Side-chain swaps in a minibinder designed against a DUF3263 domain-containing protein

The target is a DUF3263 domain-containing protein from Mycobacteriaceae.

Target sequence: MLLQERETTMHLDWYDRGILTFVLGCATGAEPSNDASLAQFGITTPRVMRRFDAVLDAVRSHQFPLDDADLTLVHQAVDYRDHMPRTG

Starting binder sequence: MSERIKELLRELLEALKKRDIKAAKKIVKALRKAVEEEGEDDDYLNTFLFQAEKLLKEYESGGDASDISKEQIKAFMEAIRRLLEQ

Co-folded model of the target and the binder:
């Protein structure tokens, strides 16, 4: 599951943090290539982006305080998604 | 996820607890084989396996990744526990 702790500051697990960090490393308005996604995670870009969206939706639904690093990462990821043109 | 894969994950968890990297490498190879033979398609498991293979490959000859390996080992143990709770 995305959120591990319920009592104090919540944190993303390594997989979800890795997904967000990887996608945010791409140029603004772009998605990672399939080659990059396969090299980093062993899965295709559509699967990476599906997980990216799921992480953000889960964080929004729970509304728990994240530590500073994860909060910054989530804010950047939300901004990225809000400014993302539709891609095919 | 099959009992074979779950059993391998439990063995991997124990090897990582003991920091037995040689055993971990052997178990990861067996896990890769099981995943491929069974056609296991879970993204979390496949990404975990891919990342474990990358890390253990870096460690295979040098033995110089000890500081990075501590955090990665902890993350891998966390991931295994979650996979087994599913």
């Amino acid at each position: 599951m995305l959120l591990q702790e319920r009592e104090t500051t919540m944190h993303l697990d390594w997989y979800d943090r890795g997904i967000l960090t990887f996608v945010l490393g791409c140029a603004t308005g772009a998605e990672p290539s399939n080659d990059a996604s396969l090299a980093q995670f062993g899965i295709t870009t559509p699967r990476v982006m599906r997980r990216f969206d799921a992480v953000l939706d889960a964080v929004r639904s729970h509304q728990f305080p994240l530590d500073d690093a994860d909060l910054t990462l989530v804010h950047q990821a939300v901004d990225y998604r809000d400014h993302m043109p539709r891609t095919g | 996820m099959s009992e074979r894969i779950k059993e391998l994950l439990r063995e991997l968890l124990e090897a990582l607890k003991k920091r037995d990297i040689k055993a971990a490498k052997k178990i990861v190879k067996a896990l890769r084989k099981a995943v491929e033979e069974e056609g296991e398609d879970d993204d979390y498991l496949n990404t975990f396996l891919f990342q474990a293979e990358k890390l253990l490959k870096e460690y295979e000859s040098g033995g110089d990744a000890s500081d990075i390996s501590k955090e990665q080992i902890k993350a891998f143990m966390e991931a295994i526990r979650r996979l087994l709770e599913q």

All structures and binding effects described here are computed, and however plausible they seem, none has been measured.

The T47Y/F50Y/K54N variant, modelled with the target, is seemingly a weaker binder than the starting design. All three swaps lie in the binder's third helix. Neither sequence settles into a reliable pose, so contacts cannot explain the difference, and the starting design remains the parent sequence.

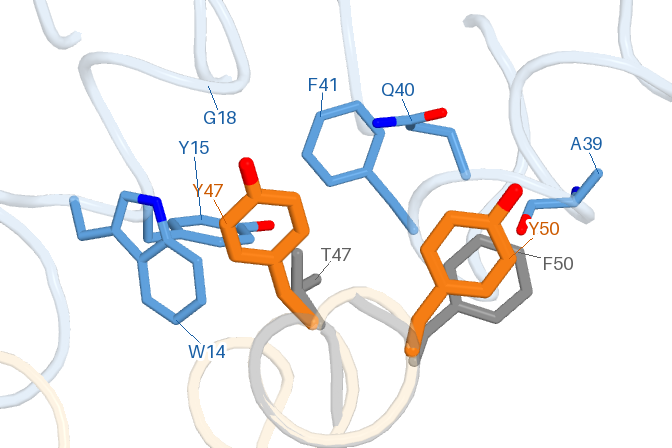
F50Y and T47Y near target Trp14, Tyr15 and Phe41, with the old binder laid onto the new pose, old side chains in gray, new ones in orange and target residues in blue. In every panel, a dashed line is a polar contact in that particular model; the text follows the consensus of the predictions, so the two can differ.

For the K54L/A75G/A79D variant, the predicted result is a loss in binding relative to the parent sequence. The position of the binder is again uncertain. Replacing two alanines in the fourth helix with glycine and aspartate may weaken that helix, but no contacts are available to explain the loss. The swaps are dropped.

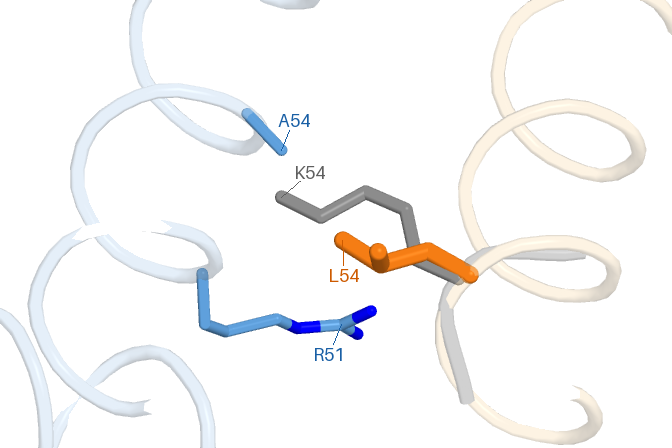
K54L near target Arg51 and Ala54, with the old binder laid onto the new pose.

After N46I and A75I, the binder shows a large gain in predicted affinity, and this variant becomes the parent sequence. A well-defined complex appears for the first time. Ile46, in the third helix, rests against target Ile43, while Ile75, in the fourth, meets target Trp14. Larger nonpolar side chains plausibly anchor both helices on these hydrophobic residues, although their separate contributions are unknown.

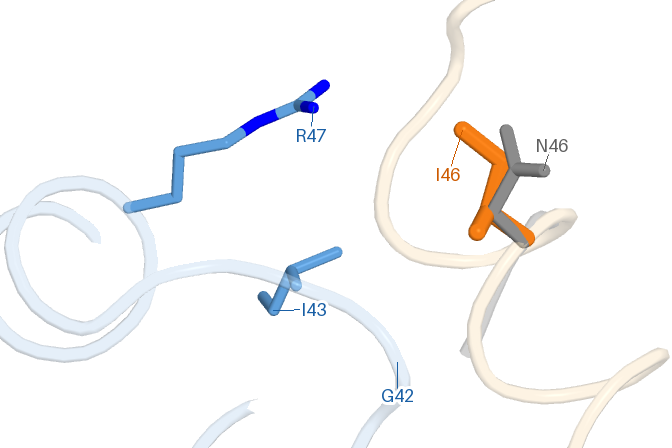
N46I beside target Gly42, Ile43 and Arg47.

The Y44E/F50L/K54E variant's computed affinity decreases sharply, and the defined pose is lost. In the parent sequence, which is retained, Tyr44 hydrogen-bonds to target Asp13 and Trp14 and packs against both and Tyr15. Phe50 covers target Ala39 through Gly42, and Lys54 grazes Ala39. The swaps remove two aromatic rings and put a negative charge where Tyr44 met an aspartate, and any of these changes could contribute.

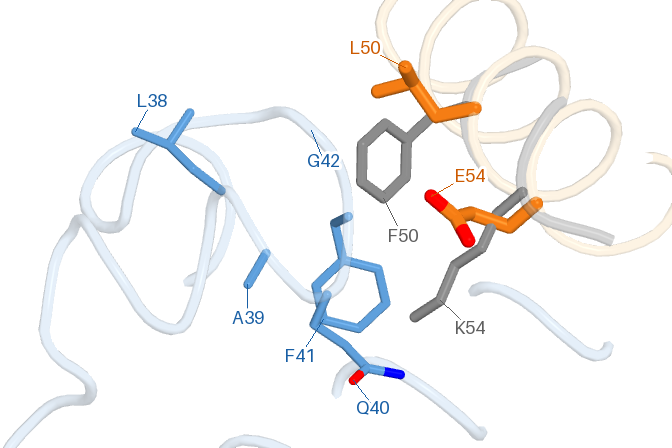
F50L and K54E near target Leu38 through Gly42, with the variant laid onto the parent's pose.

Predicted binding after Y44G, I75N and E78Y is far worse than that of the parent sequence, and the variant is discarded. No dependable pose remains. Glycine removes the Tyr44 side chain, and asparagine makes the Ile75 contact polar, whereas Glu78 had no stable contact to lose. Stripping two partners from target Trp14 is a likely explanation.

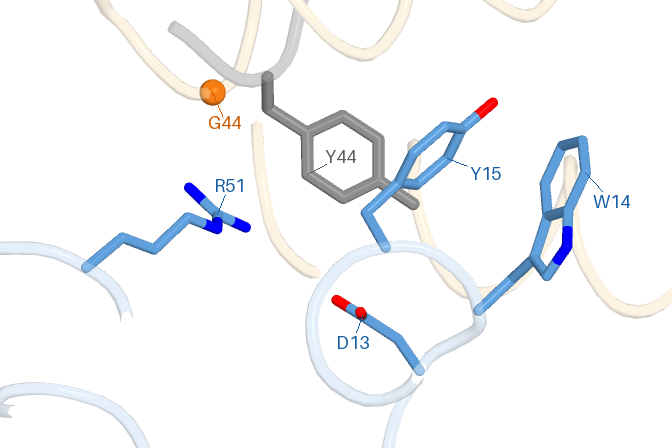
Y44G near target Asp13, Trp14, Tyr15 and Arg51.

Following K54I and I75F, the binder is expected to bind much less tightly, so neither swap is kept. This variant also lacks a settled pose. Lys54 only brushed target Ala39, whereas Ile75 packed against Trp14. Phenylalanine may be the wrong size or shape there despite being hydrophobic, but this pair alone cannot assign the loss.

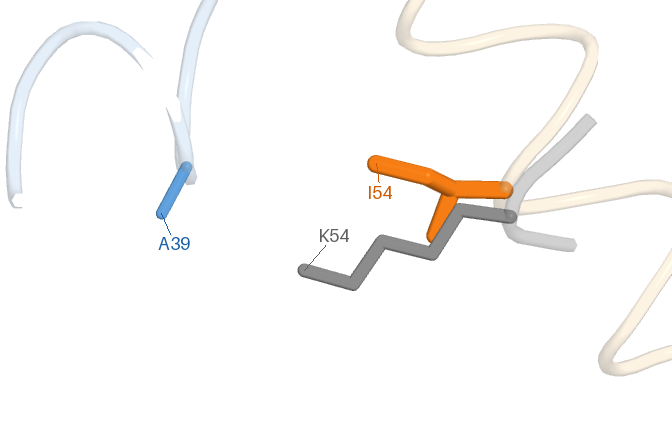
K54I beside target Ala39.

The F50H/F76W/R82K variant, modelled in the complex, is seemingly a stronger binder and becomes the parent sequence. His50 keeps the packing of Phe50 on target Ala39, Phe41 and Gly42, gives up Gln40, and adds hydrogen bonds to the backbone of Leu38 and Ala39. A polar ring can satisfy backbone groups that phenylalanine can only cover. In the fourth helix, Lys82 keeps the salt bridge that Arg82 made to target Asp13 and loses the one to Asp16, but no longer sits near the like charge of target Arg51. Neither residue at position 76 makes lasting target contact. Elsewhere, binder Ile46 gains target Gly42, and binder Phe48 takes up contact with Trp14 as Gln51 loses it. The gain belongs to the three swaps jointly.

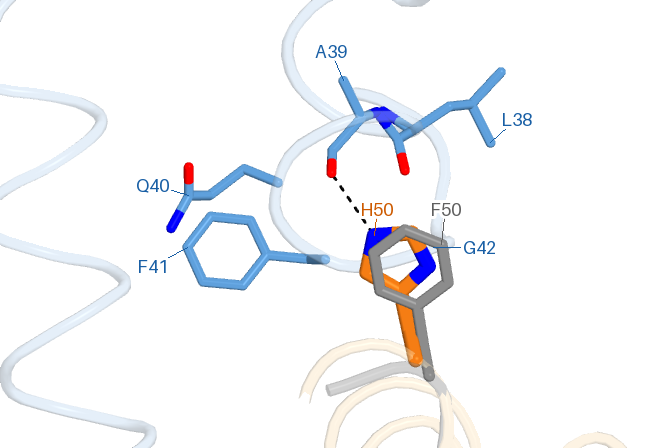
F50H beside target Leu38 through Gly42.

When binding is computed for the H50R/K54R variant, the result is a large loss, and the parent sequence stands. Arg50 retains the backbone hydrogen bond to target Ala39 but loses the bond to Leu38 and the packing on Gly42. Arg54 only skims Ala39 and Gln40, where Lys54 bonded to the Ala39 backbone. Binder Gln51 regains Trp14, yet the long arginines appear to fit this stretch poorly.

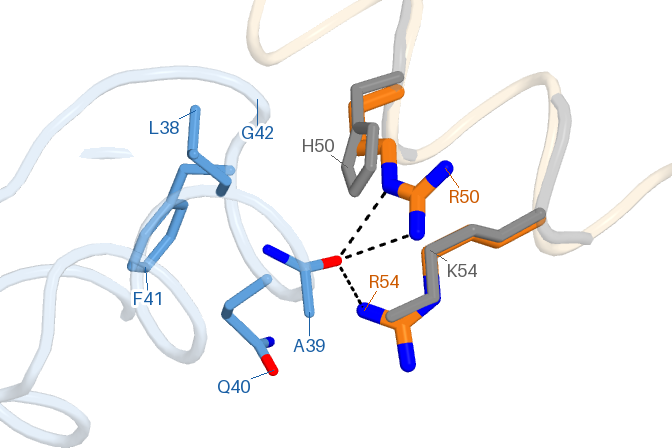
H50R and K54R beside target Leu38 through Gly42.

After T47A and F48L, the binder shows a gain in predicted affinity, and both third-helix swaps enter the parent sequence. Ala47 still packs on target Tyr15 and Phe41, but lacks threonine's contact with Trp14 and its hydrogen bond to the Phe41 backbone. Leu48 packs on Trp14, as Phe48 did. Binder Asp43 now packs against target Arg47, and binder Gln51 exchanges a bond to the Gln40 backbone for contact with Trp14. Lost hydrogen bonds do not account for a gain, but smaller, helix-favoring residues may let the helix seat better.

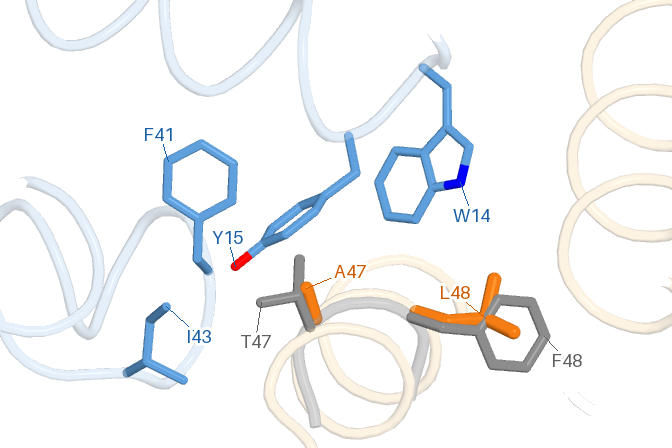
T47A and F48L near target Trp14, Tyr15, Phe41 and Ile43.

The A47V/Q72E variant's modelled affinity decreases, and it is set aside. Val47 reaches target Trp14 and Ile43 as well as Tyr15 and Phe41, and binder Gln51 recovers its bond to Gln40. However, binder Asp43 stops packing on target Ile43 and Arg47, and binder Ile46 leaves Gly42. Position 72 has no persistent contact before or after. A branched side chain at position 47, whether valine or threonine, may push neighboring residues away from the target.

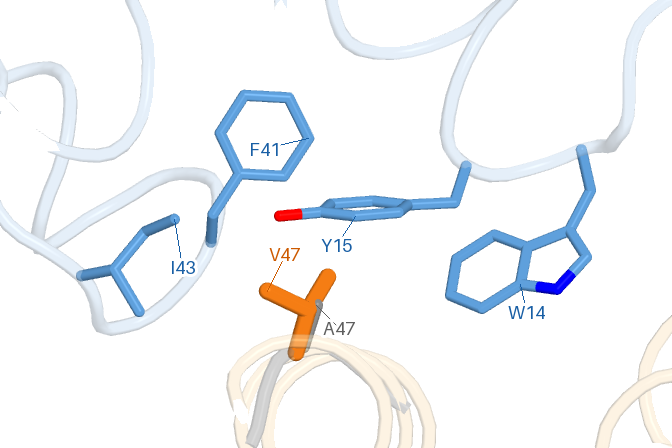
A47V among target Trp14, Tyr15, Phe41 and Ile43.

Predicted binding after V35M, K54I and A65E is on par with that of the parent sequence, which stays unchanged. Position 35, in the second helix, and position 65, in a loop, make no sustained contact, and Ile54 grazes target Ala39 much as Lys54 now does. This tolerance suggests that I75F drove the earlier K54I/I75F loss, although the parent sequence differed then.

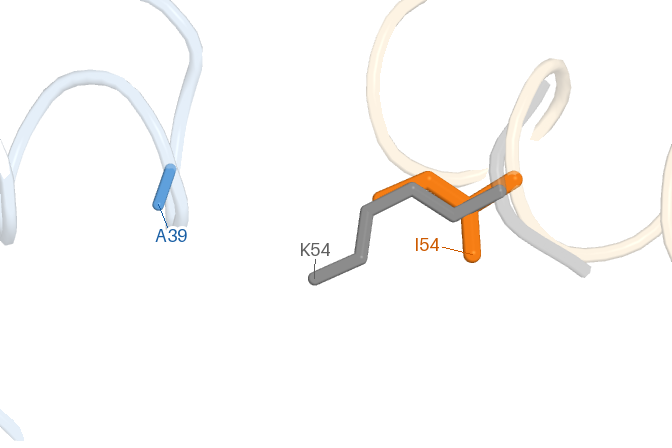
K54I next to target Ala39.

Following E11Q and A52L, the binder is expected to bind about as tightly as the parent sequence, and the swaps are not adopted. Neither position 11, in the first helix, nor position 52, in the third, engages the target steadily before or after, which is consistent with the outcome.

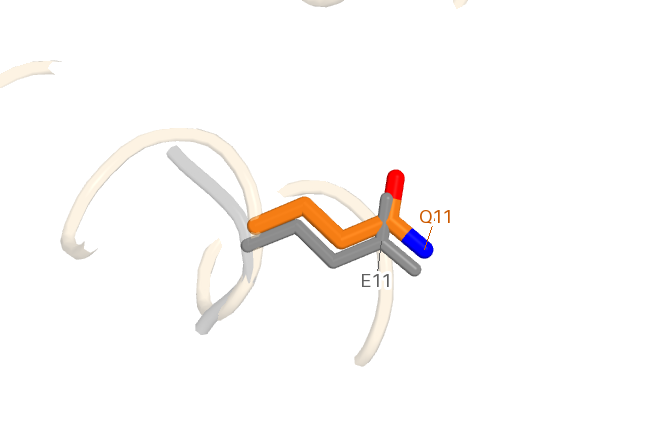
E11Q, with no target residue close enough to be drawn.

The L48R/H50N variant, as modelled, is seemingly a much weaker binder and is rejected. The complex is no longer well defined. Arginine introduces a charge where Leu48 lay against target Trp14, and asparagine removes the ring that covered Ala39, Phe41 and Gly42 while bonding to the backbone. Either change could disrupt the interface.

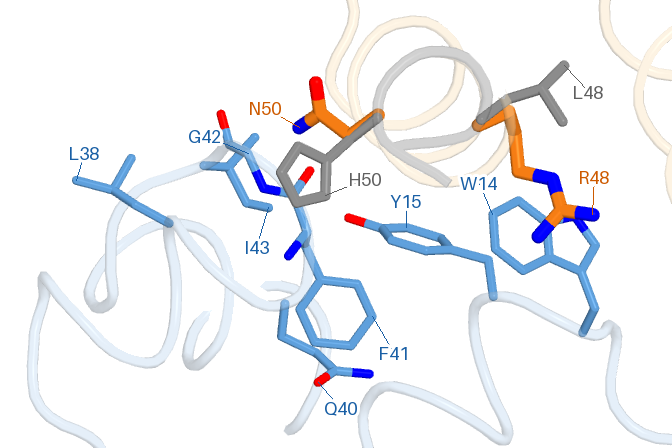
H50N and L48R near target Trp14, Tyr15 and Phe41, with the variant laid onto the parent's pose.

For the E11Q/K54I variant, the computed result is parity in binding with the parent sequence, which is kept. Gln11, like Glu11, has no stable target contact, and Ile54, like Lys54, lies at the very edge of target Ala39. Neither side chain appears to matter much here.

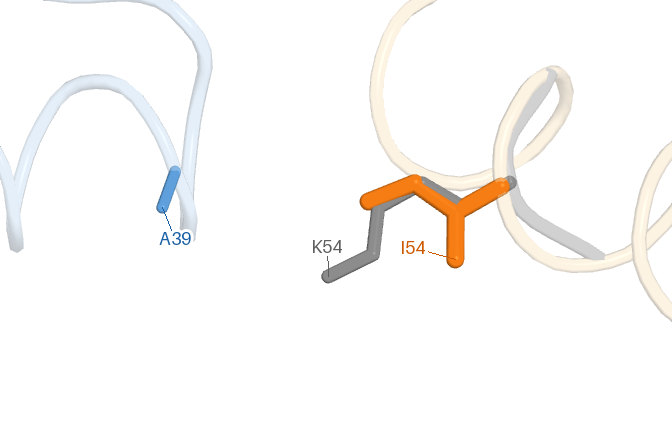
K54I adjacent to target Ala39.

After D43N and H50S, the binder shows a loss in predicted affinity, and the swaps are not carried forward. At the start of the third helix, Asn43 still packs on target Ile43 and Arg47, but a neutral hydrogen bond replaces the salt bridge to Arg47. Ser50 bonds to the backbone of target Phe41 instead of Leu38 and Ala39, and packs only on Phe41. Both the lost charge pair and the reduced coverage may contribute.

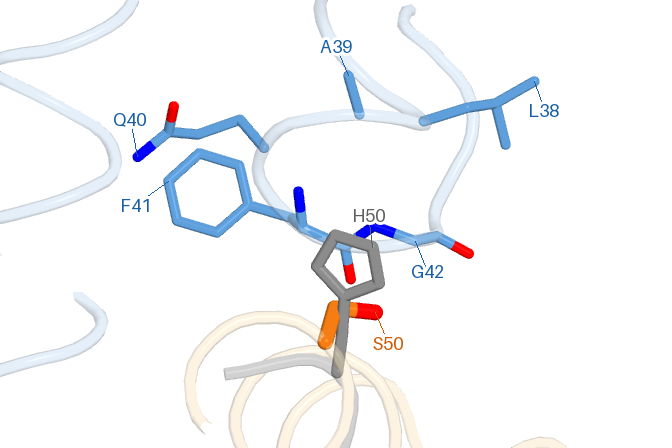
H50S beside target Leu38 through Gly42.

The Q51Y/K82M variant's predicted affinity decreases, leaving the parent sequence in place. Tyr51 packs on target Trp14 as Gln51 did, gaining no new partner. Uncharged Met82 cannot form a salt bridge and only brushes target Asp13. That missing interaction is the more apparent cause, though the swaps are not separated.

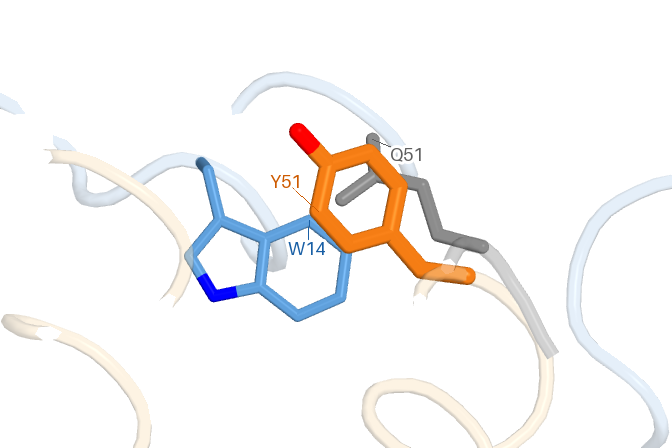
Q51Y beside target Trp14.

The best design overall carries N46I, T47A, F48L, F50H, A75I, F76W and R82K. It forms a well-defined modelled complex and is predicted to bind far better than the starting design.

Final binder sequence: MSERIKELLRELLEALKKRDIKAAKKIVKALRKAVEEEGEDDDYLIALLHQAEKLLKEYESGGDASDISKEQIKIWMEAIRKLLEQ

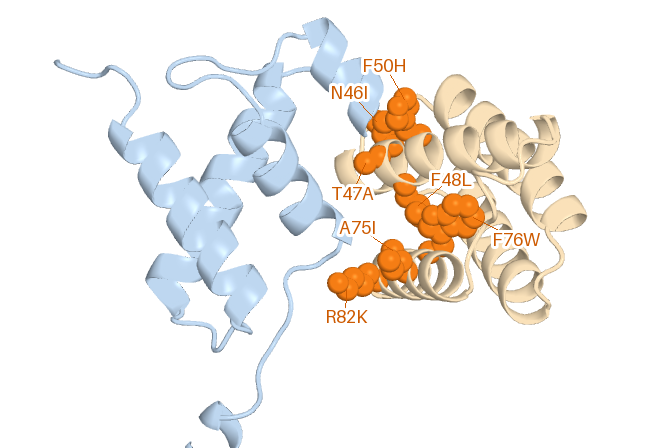
The whole final complex, with the target in pale blue, the binder in pale orange and side chains that differ from the start as orange spheres.

The predictions favor a binder that surrounds target Trp14 from its third and fourth helices, using Tyr44, Leu48, Gln51, Ile75 and Ala79, with Tyr44 also hydrogen-bonding to Asp13 and Trp14. They favor a hydrophobic residue at binder position 46 against target Gly42 and Ile43, a small one at 47 against Tyr15 and Phe41, and a polar ring at 50 that reaches the backbone of Leu38 and Ala39. Complementary charges complete the interface: binder Asp41 and Asp43 pair with target Arg47, and binder Lys82 with target Asp13, although binder Glu78 still places a like charge near that aspartate.

Because the swaps come in groups, the changes to avoid are inferred. They are removing Tyr44, branching at 47, charge at 48, replacing His50 with arginine or a small polar residue, polar or aromatic residues at 75, and neutralizing 43 or 82. The swaps tried at binder positions 11, 35, 52 and 65, and isoleucine at 54, make little predicted difference.